The target was a fibronectin type-III domain-containing protein from Chondrichthyes.

Target sequence: HCYLTRLLFLHPEPPDTPTNVQLSVTSSTSLTVTFEEPLCVNSAIVTRYKVEWSCHKDFTPLCGVIIMHNLSTLNCPITGLLTGKEYYIRVSAANMKGWGAPQASTPPFAAPSSE

Starting nanobody, numbered sequentially like the target: QVQLVESGGGSVQAGGSLRLSCAASGNISSIAFMGWFRQAPGKEREGVAALITGDGDTYYADSVKGRFTVSLDNAKNTVYLQMNSLKPEDTALYYCAAQGEGDTYRLFNEKYYKYWGQGTQVTVSA

Structure prediction before any mutation:
């Protein structure tokens, strides 16, 4: 996956997308996204993740953003959401060179519910 | 305990510039995420710009992207908001706010900001 990219780059670049980005309903007002590290960090360690959510599939405008600096658990609760409203979520990783491209969640959206 | 004091507000004609300052004092080692909010007459307070003090990442509301720049002077524990190409719509009371050190930070959601200044007025005339 990362082999050719690492061999060809002599300089760091932002990370690839996070992997296995999963979205679940965790309460009537919350969703949780879990994810895994990018396959390629592009010669610099990942230092943070960004979780963005929106009521629109093009993420314009955003409904919210969380910046995660604790990387020991790649699990992000998103609270304070409206019950029954559909939200799209995407996750990006960053290293010292900046933010990489976002990866949309699977499923692509969910709505908080009591079930 | 952290105290935030804004300064640099004032009156300017449209197209002009102002630089706001937010000086932090007290237990400043507990601050990791700082932001600027504004409240125009008759409107709800809204986020304008934010900065993570550790890595220097900056974030802007769509309405000010390209015109406003947030920056940090670590030696003075002061965050600046450089406001260029000002418009009458930018007229508002501007607040500096901060979130304490933590694992996650919410952008532009004022209830997640623990410390607040008293505000500095910016008035932009046509």

All structures and binding outcomes were computed from models of the complex, and none was measured.

The mutant I52S/R106D/L107G greatly underperformed the starting nanobody in silico and could not be placed reliably on the target. In CDR2, I52 had rested against target H69. In CDR3, R106 had contacted target I66 and hydrogen-bonded to T79, while L107 lay against target V65 and paired with its backbone. All three replacements were smaller, so lost nonpolar contact was a plausible cause.

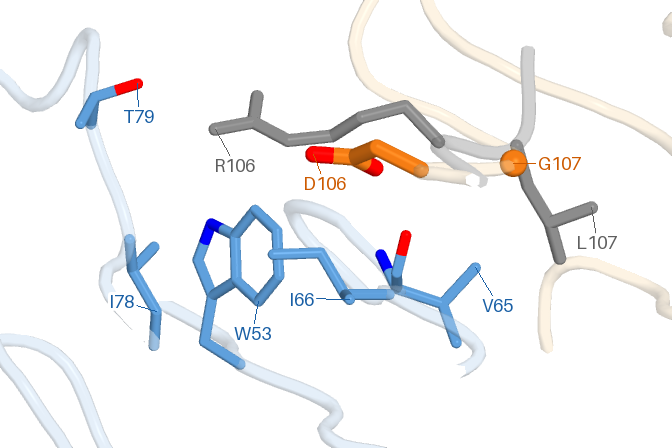
R106D and L107G near target W53, V65, I66 and T79, with old side chains in gray, new ones in orange and target residues in blue. Throughout, dashed lines are the polar contacts of just the one model drawn; the text follows the consensus of the predictions, so the two can differ.

Y59L/D103N/L107F greatly reduced predicted binding, and its binding mode was uncertain. Binder Y59 in CDR2 had contacted target I67, and D103 in CDR3 had hydrogen-bonded to target N70 and the backbone of H69. The mutations removed a ring and a charge at these sites and added bulk by target V65, but their effects could not be separated.

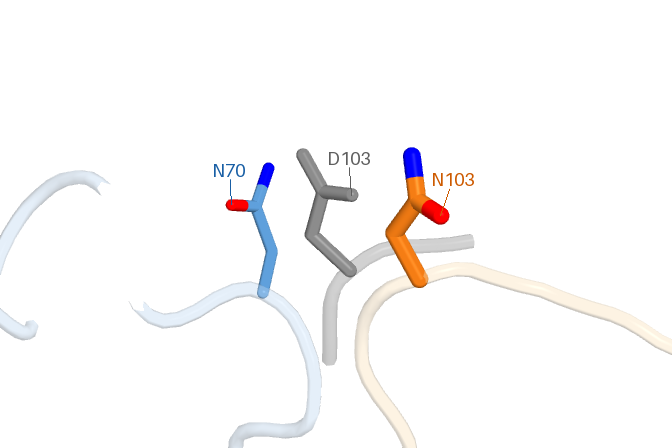
D103N beside target N70.

D55E/Y59F/R106Y improved predicted binding and became the parent sequence. In CDR2, E55 kept the contact with target R48 and the hydrogen bond to H69, although the salt bridge from D55 to R48 was lost. F59 still touched target I67 without the hydroxyl. Y106 gave up the hydrogen bond to target T79 but stayed against I66, a hydrophobic neighbor that may suit a ring better than a charged side chain.

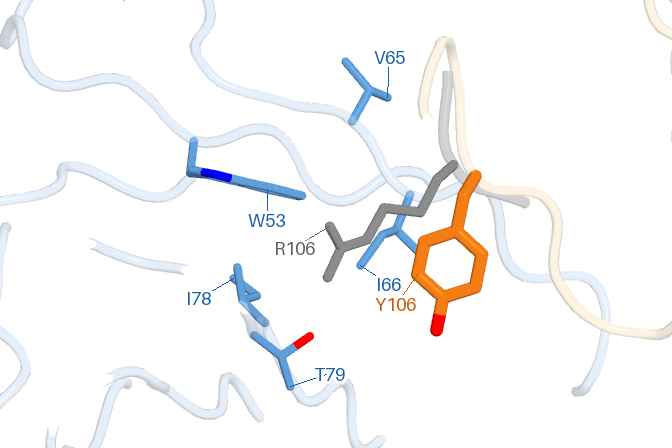
R106Y with target W53, V65, I66, I78 and T79.

I52L/L107N outperformed the parent sequence in silico and was carried forward. Binder L52 only grazed target R48 and I67, much as I52 had grazed I67 and H69. N107 retained the backbone pairing and side-chain contact with target V65 and added a hydrogen bond to its backbone. An amide can satisfy the free polar groups along a strand, which may have helped. Binder T104 also gained contact with target M68.

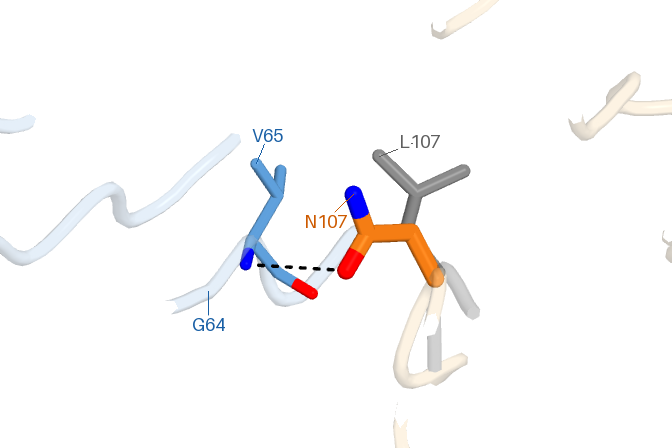
L107N beside target G64 and V65.

With D103Y/N107S/Y112T, predicted binding was reduced. Binder Y103 still touched target N70 and paired with the H69 backbone, but no longer hydrogen-bonded to N70. The shorter S107 kept only its backbone pairing with target V65, and T112 in CDR3 lost the hydrogen bond that Y112 had made to target T79. These losses apparently outweighed a new bond from framework D62 to the backbone of target L62.

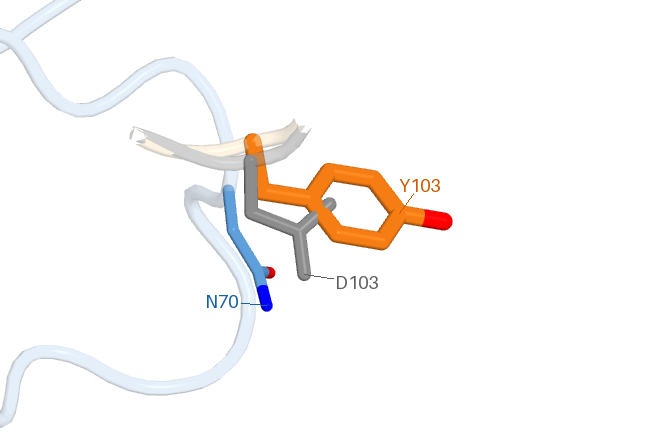
D103Y beside target N70.

F59Y/T104I/Y106R/N107L fell far below the parent sequence in silico and yielded no dependable complex. Three mutations restored starting residues, undoing changes that had left F59 against target V65 and I67, Y106 against W53 and I66, and N107 with an extra bond to V65. T104I, the only new substitution, removed a hydroxyl and added bulk beside target I66 and M68. It may have contributed, but was not tested alone.

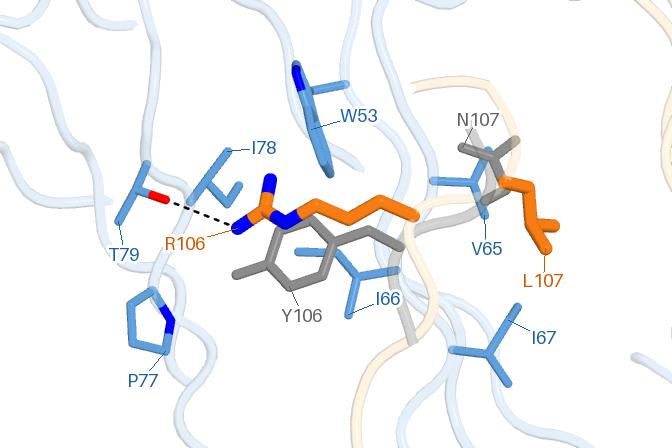
Y106R and N107L near target W53, V65, I66, I67 and T79.

For F33W/F59L/D103N/N107Y, predicted binding was sharply reduced and the orientation on the target was unresolved. Binder F33 in CDR1 and F59 had both touched target I67, while D103 and N107 had hydrogen-bonded to target N70 and V65, respectively. Larger rings at 33 and 107 may have crowded the interface. L59 and N103 had also appeared together in an earlier unfavorable mutant, so either could have been responsible.

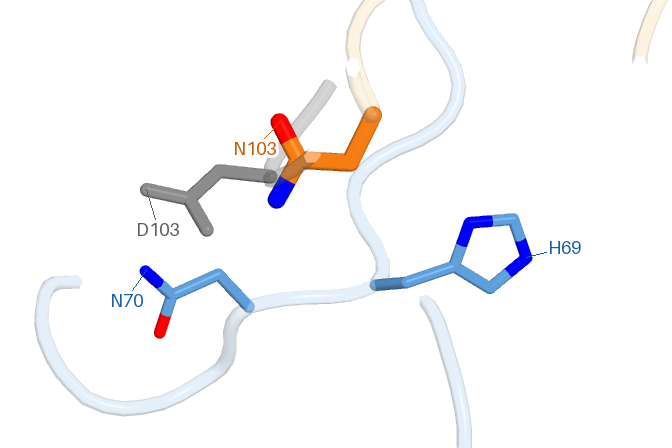
D103N with target H69 and N70.

L52F/E55D/D57E/Y105G underperformed by a wide margin in silico, with no well-defined placement. Binder D57 in CDR2 had formed a salt bridge with target R48 and a hydrogen bond to W99. Y105 in CDR3 had paired with the target I67 backbone and laid its ring against I67 and H69. Glycine removed that ring and probably loosened the loop, while the CDR2 mutations altered side-chain reach around target R48.

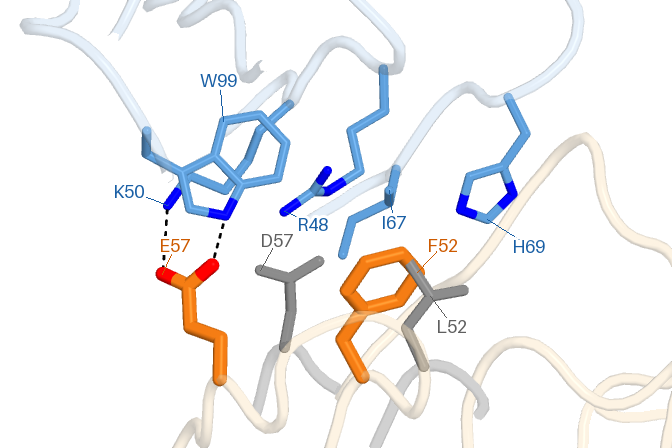
D57E and L52F near target R48, K50, I67, H69 and W99.

A32G/E101R/F108Y/K114D greatly improved predicted binding and became the parent sequence. None of the four original binder residues had contacted the target consistently, and only Y108 in CDR3 did so afterward, lying against target L62, G64 and V65. Binder L52 also settled against target I67, whereas the D103 hydrogen bond to N70 and the contacts of T104 with M68 and D62 with P61 were lost. The broader coverage by Y108 was the most visible explanation, although indirect effects of the other mutations remained possible.

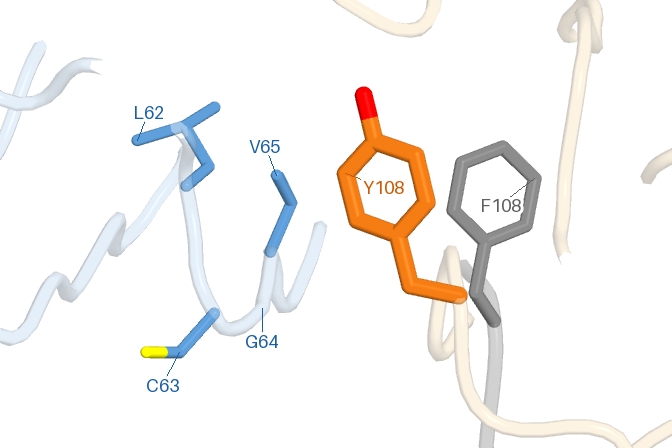
F108Y with target L62, C63, G64 and V65.

Predicted binding was greatly reduced by F33L/G102S/K111A, and the nanobody shifted on the target. L33 lost the contact F33 had made with target I67, while CDR3 positions 102 and 111 had no stable contacts before or after. Binder L52 and E55 left target H69, and new salt bridges from E55 to target R48 and D57 to K50 did not compensate. Glycine allows backbone shapes that serine disfavors, so G102S may have distorted the loop.

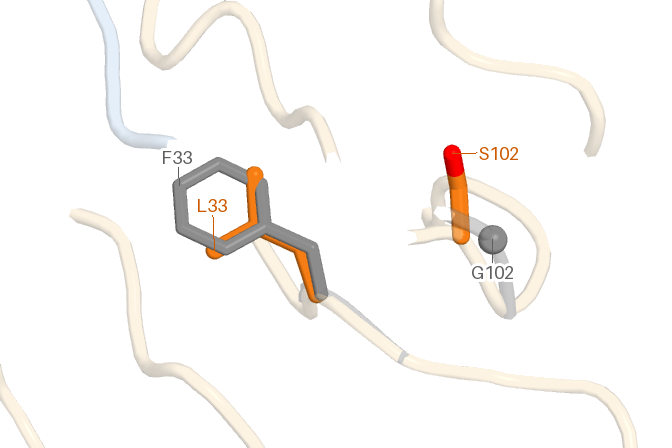
F33L and G102S, with the old binder overlaid on the new pose and no target residue close enough to be drawn.

F33L/D57R/Y105K/N107R strongly underperformed in silico and left the complex poorly defined. D57R put a positive charge where the binder had formed a salt bridge with target R48, making repulsion likely. Y105K and F33L removed rings from target I67, and N107R added a long, charged side chain where the binder paired with the hydrophobic V65.

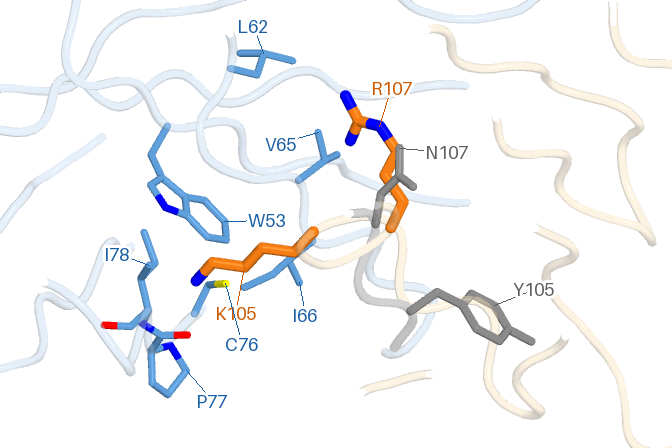
Y105K and N107R overlaid on the earlier design's pose, near target W53, L62, V65 and I66.

D57Y/D103L/Y108W also greatly reduced predicted binding, and no trustworthy arrangement emerged. Tyrosine could not reproduce the salt bridge from binder D57 to target R48. L103 placed a hydrophobic group beside the polar target N70, and W108 may have been too large for the site that Y108 occupied against target L62, G64 and V65.

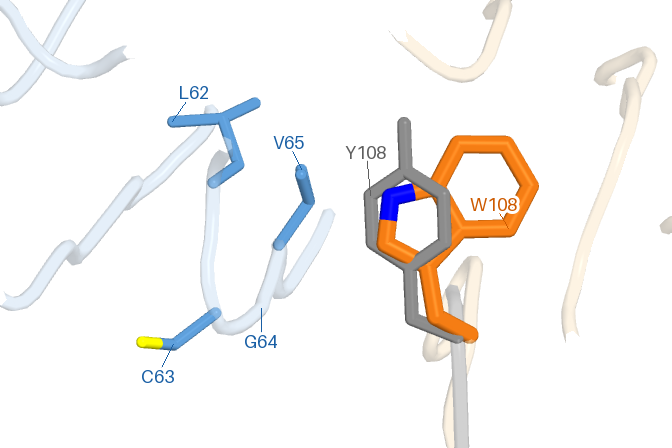
Y108W overlaid on the earlier design's pose, with target L62, C63, G64 and V65.

The mutant F33H/E55D/Y105P/Y106F fared far worse than the parent sequence in silico and lacked a credible binding mode. Proline has no amide hydrogen and bends the chain, so it probably disrupted the pairing of binder position 105 with target I67, besides removing the ring. The other mutations made the contact with I67 more polar, shortened the reach toward target R48 and H69, and removed a hydroxyl near I66.

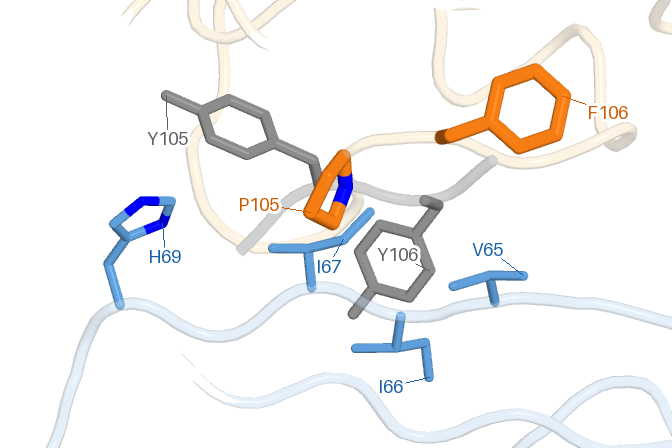
Y105P and Y106F overlaid on the earlier design's pose, with target V65, I66, I67 and H69.

D57Y/Y105K reduced predicted binding substantially and moved the nanobody. Binder Y57 left target R48 and W99, instead hydrogen-bonding to K50 and E52 and touching L62 and V65. K105 lost the backbone pairing with target I67 and only brushed V65 and I66. Binder F59 gained contacts along target L62 to G64, but F33, L52 and E55 lost theirs with I67, H69 and R48, respectively. One or both original residues thus appeared to anchor the pose.

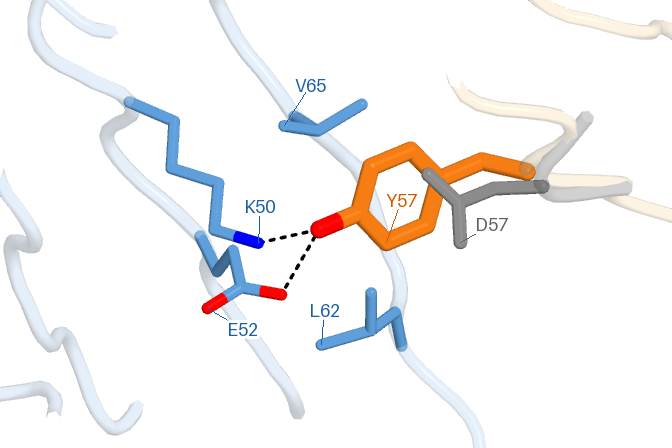
D57Y with target K50, E52, L62 and V65, with the old binder overlaid on the new pose.

With F59W/Y106I/Y108L, predicted binding was again greatly reduced. Binder W59 kept contact with target I67 and reached W99, and I106 still touched I66. However, L108 lost the contacts of Y108 with target L62, G64 and V65, and binder L52 left I67. New hydrogen bonds from D103 to target N70 did not make up the difference, consistent with a contribution from the tyrosine at 108.

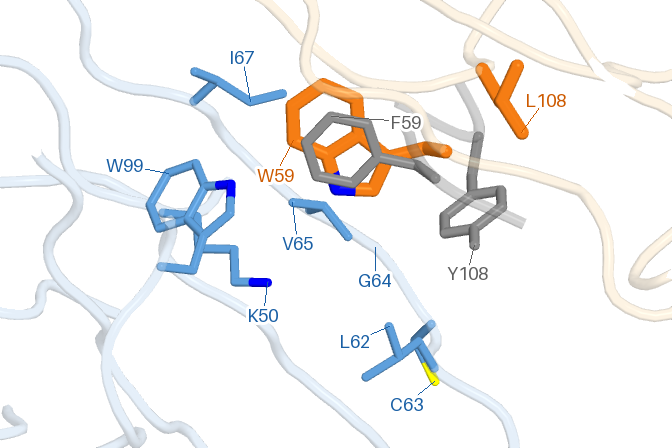
F59W and Y108L near target L62, G64, V65, I67 and W99.

L52S/E55W/N107F left predicted binding essentially unchanged and was not carried forward. Binder S52 lost contact with target I67 and H69. W55 gave up the hydrogen bond to H69 but spread across target T47, R48 and M96. F107 preserved the backbone pairing with target V65 and added side-chain contact there, as did binder F59. The new aromatic contacts may have offset the losses.

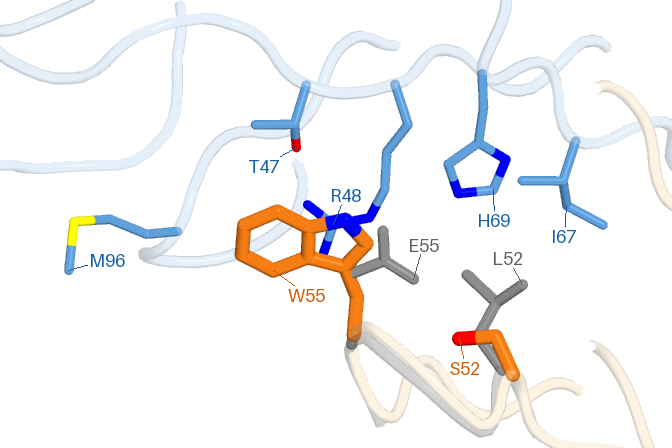
E55W and L52S with target T47, R48, I67, H69 and M96.

F33L/G100R/K111A/Y112H outperformed the parent sequence in silico and replaced it. None of the new residues contacted the target consistently: L33 lost target I67, and H112 lost a marginal contact with T79. Elsewhere, binder F59, D62 and N107 gained contacts with target W99, P61 and V65, respectively, while Y108 withdrew from L62 and G64. These changes did not clearly explain the gain. F33L and K111A were tolerated here, which cast suspicion on G102S in the earlier mutant containing both.

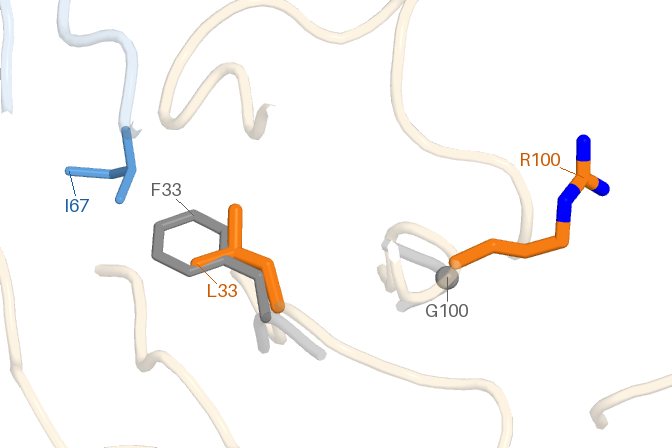
F33L and G100R with target I67.

E55T/G102S/N107G greatly reduced predicted binding. The shorter binder T55 lost the hydrogen bond to target H69 and scarcely reached R48. G107 retained backbone pairing with target V65 but had no side chain to cover it, and binder D62 lost its bond to the target L62 backbone. S102, like G102, only grazed target H69, so any penalty there probably arose from loop shape.

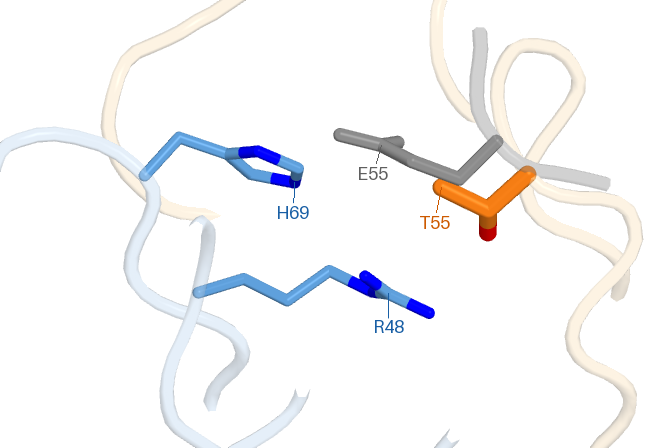
E55T with target R48 and H69.

The best design was the mutant that introduced F33L/G100R/K111A/Y112H. It far outperformed the starting nanobody in silico, and its interface was modeled with confidence.

Final sequence: QVQLVESGGGSVQAGGSLRLSCAASGNISSIGLMGWFRQAPGKEREGVAALLTGEGDTFYADSVKGRFTVSLDNAKNTVYLQMNSLKPEDTALYYCAAQRRGDTYYNYNEAHYDYWGQGTQVTVSA

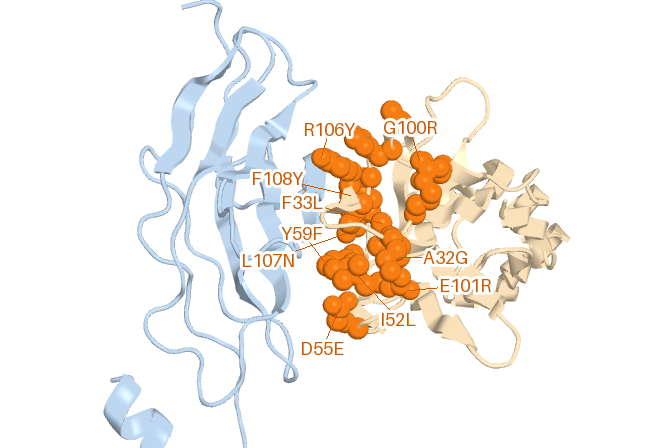
The final complex, with the target in pale blue, the binder in pale orange and side chains that differ from the start as orange spheres.

Overall, the predictions favored a CDR3 that paired its backbone with the target strand and adjoining loop, through binder positions 107, 105 and 103 against target V65, I67 and H69. Favored side chains covered this largely hydrophobic stretch: tyrosines at 105 against I67 and H69, at 106 against I66, and at 108 against V65. Position 107 suited asparagine and accommodated phenylalanine in one combination, while aspartate was retained at 103 beside target N70.

In CDR2, the predictions favored aspartate at 57 for the salt bridge to target R48, phenylalanine at 59 against I67 and W99, and leucine at 52 against I67 and H69. Position 55 appeared to benefit from a side chain large enough to lie along R48, with glutamate also bonding to H69. Framework D62 added contacts with target P61 and L62.

The predictions disfavored replacing binder D57, G102, D103 or Y105, placing glycine or serine at 107, and exchanging Y108 for leucine or tryptophan. Because every mutant combined several mutations, these preferences remained inferences from combinations.